Scientist: Which surface of holo-[acyl-carrier-protein] synthase does this nanobody cover?

The target is: MIRGIGVDIVDLARFTRQVERTPGLIPRLFAVGERGLPVHSLAGRFAAKEALIKALGDSVGTTWQELEIASDAHGNPGFVLHPSLTAVMASRGITSLHVTMTHDAGVACAFVVVEGDA

The starting binder is: QVQLVESGGGMVQPGGSLRLSCAASGFTVSKNDMSWVRRAPGKGPEWVSTIQWAGGILSYADSVKGRFTISRDNAKNTLYLQMNSLKPEDTALYYCTAGIHPRVGGQTSLQMYWGQGTQVTVSS

The predicted pose of the binder on its target:
């Protein structure tokens, strides 16, 4: 059963300027495993983290770094089940997270659906 | 079909030890993130420990750090929780959980599976 849906759009030029102007933004927003990515990929991952927070309804019990996205064995990006995310999913009865991302027209966009038991 | 079966719970006195096991089928333990979560009487679920498949990174809740050890046996496809210096506060139903990433078209899903749990009771 769908328990929430979230979408977020990130302007790539604006995001790039924020990263360039703010030392420490990347380590504040991204896990160690994410930080080596090009800026356009980081923008997509940030959109996905924001979309997940919207789908959950709040960010209680999570940090930006713990909403980590990694590629699976086939190159598809998905959420890593960090301890804080495990705790949030457990406490809220959430069993599934679905994410997709795209880049076009100078923006990154991510959609997240969260599912749980009835 | 994913299944998780916990065992090894029981009654122990404070200061005692137990080893919990979680036999997994339908997926490979060493290729997936695995966790222990517990539910004490009258409380919501509490995360205890995680072993991440990538790099084998281990993490623990502050309340169990230094007393509990998560591990896996890849040959037996089994997750373990060694619990030492047990306290009455550790009394709970202990669940094994797995985060599985099934392939679904052009998007990625995270599915969280649970066992039925094994009871740990710490009392004099």

Colleague: It covers several strands and a neighbouring loop and helix. Numbering each chain sequentially, CDR3 residues T108, L110 and M112 pair their backbones with target V99, L97 and T95, while framework residues P45, W47 and W114 rest against the helix. All structures and outcomes here come from computation, not measurement.

Scientist: Is the binder swap L110→W beneficial, detrimental or neutral?

Colleague: Strongly detrimental, by prediction. Leucine nestles against target F79, L81 and L97, whereas the tryptophan mutant cannot be placed reliably. The double ring is probably too bulky for that hydrophobic patch. L110 stays.

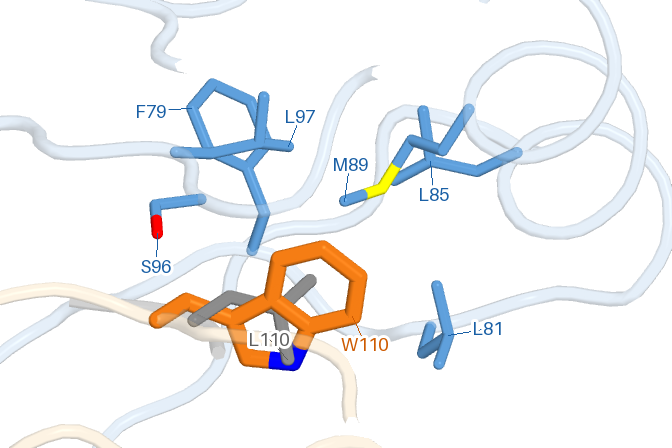
L110→W is overlaid on the earlier pose beside target F79, L81 and L97, with the old side chain gray, the new one orange and target residues blue. The close-ups each come from a single predicted structure, whose polar contacts are dashed; the description keeps to bonds found in a majority of the models.

Scientist: How does Q107→F affect recognition of the target?

Colleague: Predicted recognition improves. This CDR3 glutamine only grazes target V99 and T100, while phenylalanine lies against H98, plausibly a good partner for a flat ring. Binder H101 and G106 also gain backbone hydrogen bonds to target H74 and T100. This mutant becomes the current lead.

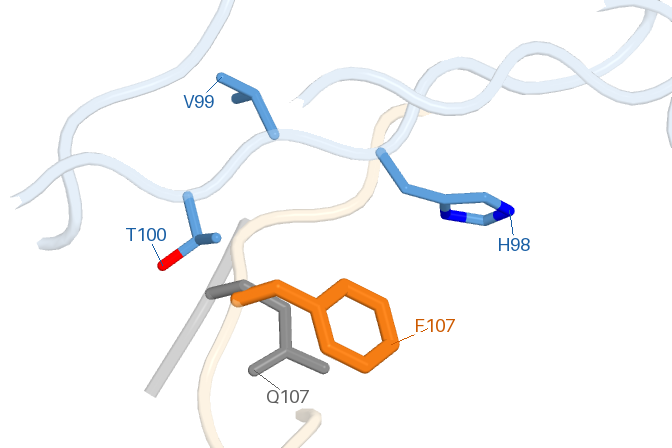
Q107→F is shown with target H98, V99 and T100.

Scientist: How does Q111→R fare against the current lead?

Colleague: About equally, in the model. Glutamine's hydrogen bond to target S96 gives way to glancing contact with T95 and S96. Its CDR3 neighbours T108 and L110 lose packing against target G78 and L97, without evident cost. The swap is not adopted.

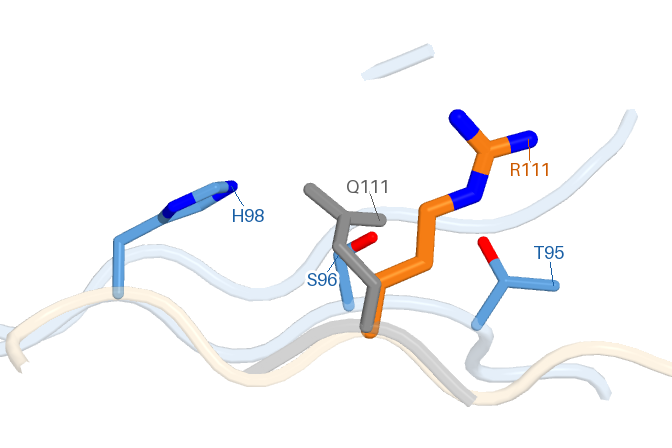
Q111→R is shown with target T95, S96 and H98.

Scientist: Is Q52→M favourable or unfavourable for binding?

Colleague: Favourable, as computed. In CDR2, glutamine hardly reaches H82 in the target's loop. Methionine settles against it, and binder T50 gains contact with target P83. A flexible, nonpolar chain seems to suit the histidine ring. M52 is carried forward.

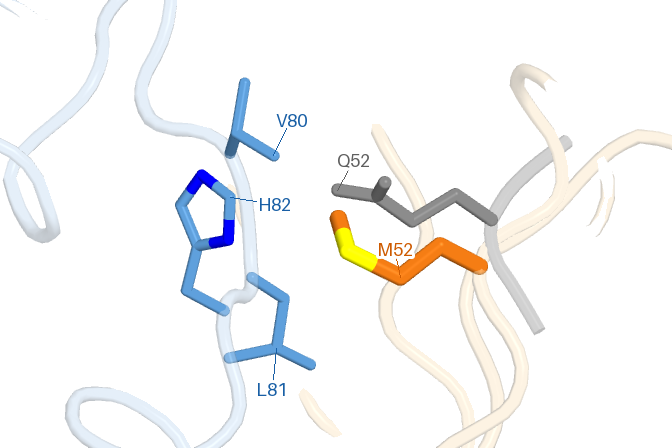
Q52→M is shown with target V80, L81 and H82.

Scientist: Which label fits S109→I?

Colleague: Detrimental, by prediction. This CDR3 serine hydrogen-bonds to target H98, and isoleucine substitutes nonpolar contact with the same residue. That exchange alone does not establish why the mutant falls behind. The current lead is unchanged.

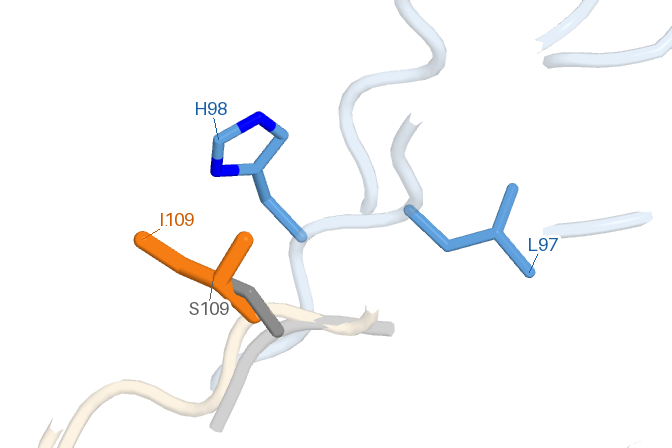
S109→I is shown with target L97 and H98.

Scientist: What does S109→E do to recognition?

Colleague: Predicted recognition is severely compromised. Where serine bonds to target H98, glutamate leaves the binder without a dependable placement. Its length or charge may be hard to accommodate beside the target strand. The swap is dropped.

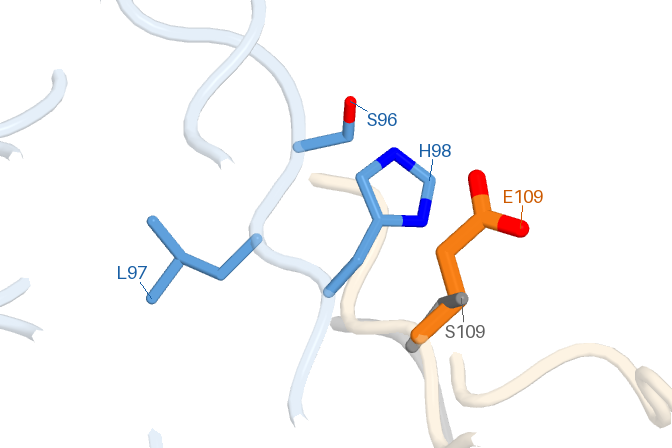
S109→E is shown with target S96, L97 and H98.

Scientist: How does a mutant with both I57→T and P102→Q fare?

Colleague: It fares better in the model, and both swaps join the current lead. Neither position, in CDR2 and CDR3 respectively, touches the target consistently before or after. The contacts offer no explanation, and neither swap can take individual credit.

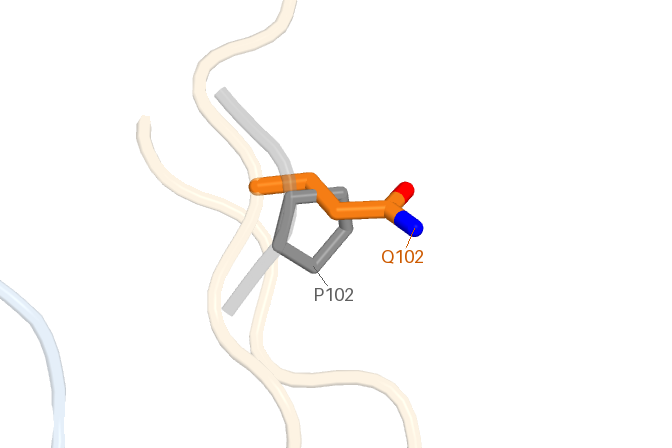
P102→Q is shown, with no target residue near enough to draw.

Scientist: Is S109→V favourable or unfavourable?

Colleague: Favourable, as computed, so it is kept. Valine trades serine's hydrogen bond for packing against target H98, and binder F107 gains contact with target V99, T100 and F111. Valine may fit where the slightly larger isoleucine does not, although the two enter different backgrounds.

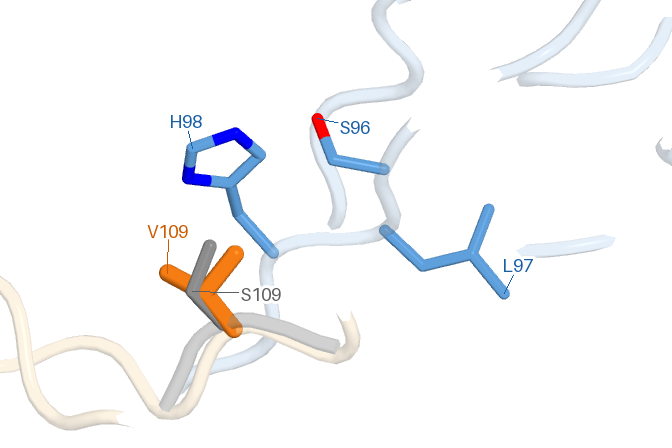
S109→V is shown with target S96, L97 and H98.

Scientist: How would you label L110→Y?

Colleague: Strongly detrimental, by prediction. Leucine's fit against target F79, L81 and L97 is replaced by an uncertain binding arrangement. Taken with tryptophan, this suggests the patch has little room for large aromatic side chains. Leucine remains.

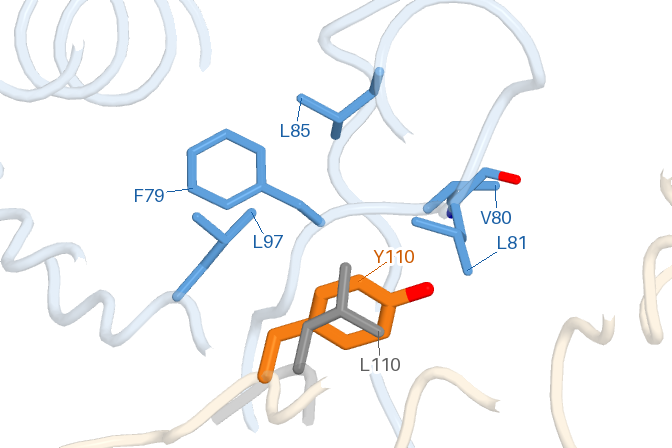
L110→Y is shown with target F79, L81 and L97.

Scientist: Does Q111→R alter recognition when made in the current lead?

Colleague: Yes, predicted recognition improves, and R111 is adopted. Here glutamine hydrogen-bonds to the backbone of target T95. Arginine instead lies along S96, and binder M112 gains packing against target L81, T86 and A90. The same swap is neutral in the earlier background, so its value apparently depends on the surrounding sequence.

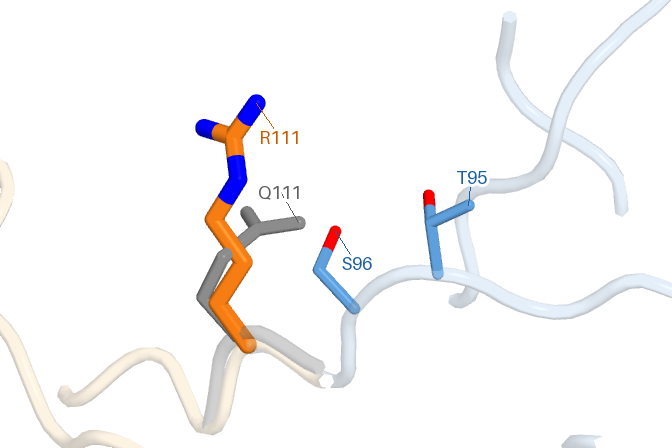
Q111→R is shown with target T95 and S96.

Scientist: How does H101→L compare?

Colleague: It fares worse in the model. This CDR3 histidine hydrogen-bonds to the backbone of target F79, which leucine's side chain cannot do. Leucine rests on G78 instead, and binder M112 loses contact with target A90. The polar link seems worth more than the new packing, and H101 stays.

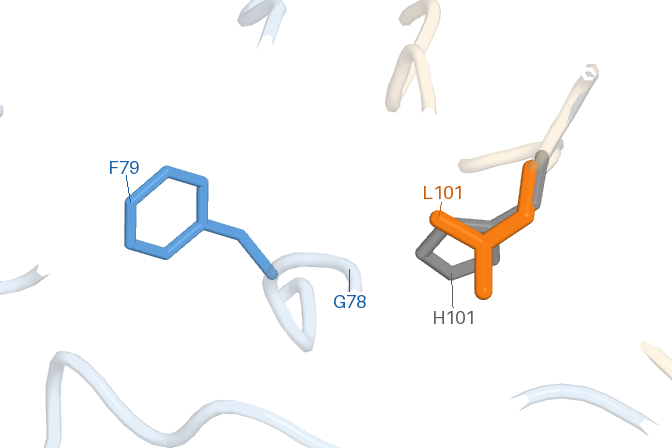
H101→L is shown with target G78 and F79.

Scientist: Are S35→D and S59→N together favourable or unfavourable?

Colleague: Very unfavourable, as computed, and neither is kept. In CDR1, S35 skims target T86, and aspartate skims both L81 and T86. In CDR2, position 59 loses its faint contact with target P83. Binder W47, M52 and M112 also lose packing against target T86, H82 and A90, respectively. A charge near this largely nonpolar surface might be responsible, but the two effects cannot be separated.

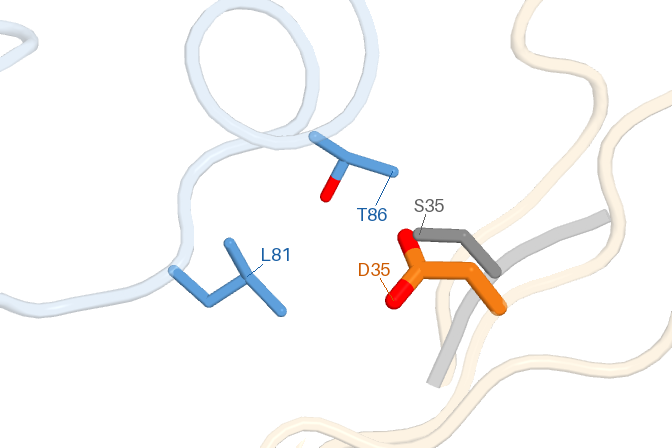
S35→D is shown with target L81 and T86.

Scientist: Is D33→A beneficial, detrimental or neutral?

Colleague: Neutral, by prediction. This CDR1 aspartate brushes target V80 and L81, and alanine brushes only L81. Binder V37, W53 and S59 gain packing against target A90, V80 and P83, but the extra contacts bring no clear advantage. The current lead keeps D33.

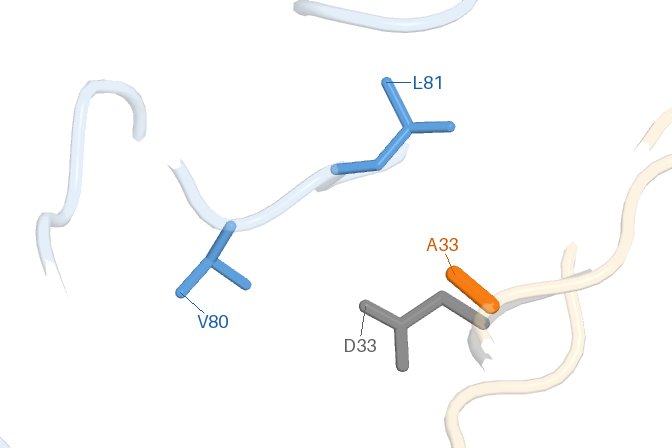
D33→A is shown with target V80 and L81.

Scientist: How does recognition respond to M52→N?

Colleague: Predicted recognition is badly compromised. Methionine leans on target H82, whereas asparagine makes no lasting contact, and binder T50 comes away from target P83. Together with the glutamine result, this suggests the position needs both reach and nonpolar character. M52 stays.

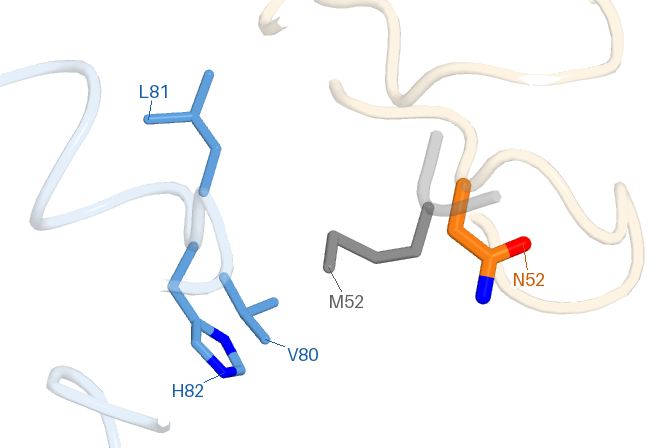
M52→N is shown with target V80, L81 and H82.

Scientist: How does the V109→F mutant fare?

Colleague: Far worse, in the model. Phenylalanine covers target S96 as well as valine's partner H98, but binder F107 loses H98, G106 loses its bond to target T100, and R103 shifts from target N76 to H74. New contacts from binder S59 to target P83 and from T108 to target D72 do not compensate. The ring probably crowds CDR3 out of position, and valine is retained.

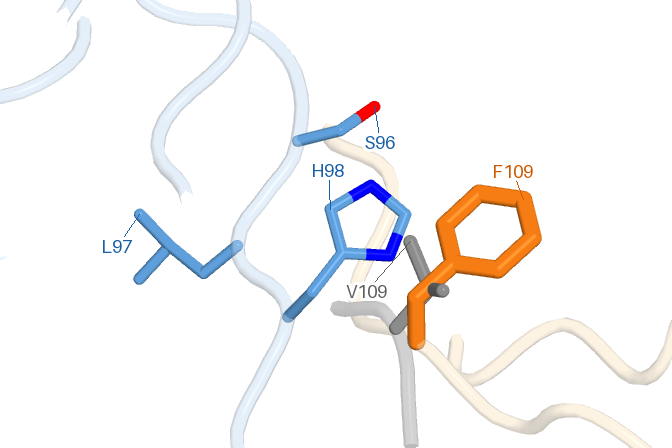
V109→F is shown with target S96, L97 and H98.

Scientist: Is S35→T favourable or unfavourable?

Colleague: Very unfavourable, as computed, so serine stays. Both side chains only graze target T86, yet binder T50 and M52 lose their hold on target P83 and H82. The added methyl group may disturb CDR2 indirectly.

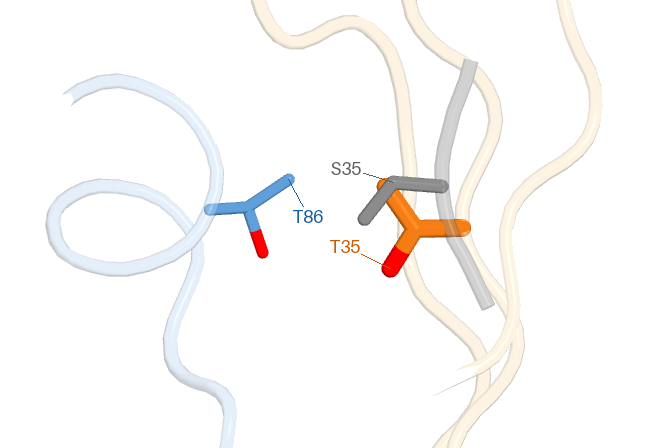
S35→T is shown with target T86.

Scientist: Which design comes out best overall?

Colleague: The one carrying Q52→M, I57→T, P102→Q, Q107→F, S109→V and Q111→R. It is predicted to be far better than the start, with a confidently modelled interface.

Its sequence is: QVQLVESGGGMVQPGGSLRLSCAASGFTVSKNDMSWVRRAPGKGPEWVSTIMWAGGTLSYADSVKGRFTISRDNAKNTLYLQMNSLKPEDTALYYCTAGIHQRVGGFTVLRMYWGQGTQVTVSS

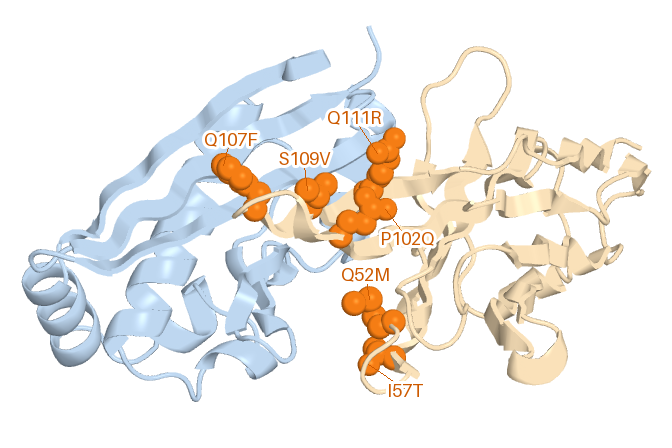
The final complex is shown with the target pale blue, the binder pale orange and side chains that differ from the start as orange spheres.

Scientist: So what does this target want from a binder?

Colleague: The predictions favour a CDR3 that pairs with the target strand through binder T108, L110 and M112. Along it, they prefer an aromatic ring at 107 and a compact valine at 109, both against target H98, and leucine at 110 against target F79 and L81. Arginine at 111 helps in this setting, with M112 reaching the helix. Binder H101 supplies a hydrogen bond to the target backbone, and a long nonpolar side chain at 52 covers target H82, while binder P45, W47, T50 and W114 line the helix.

They disfavour large aromatics at binder position 110, isoleucine, glutamate or phenylalanine at 109, leucine at 101, polar amides at 52, and even the small step from serine to threonine at 35.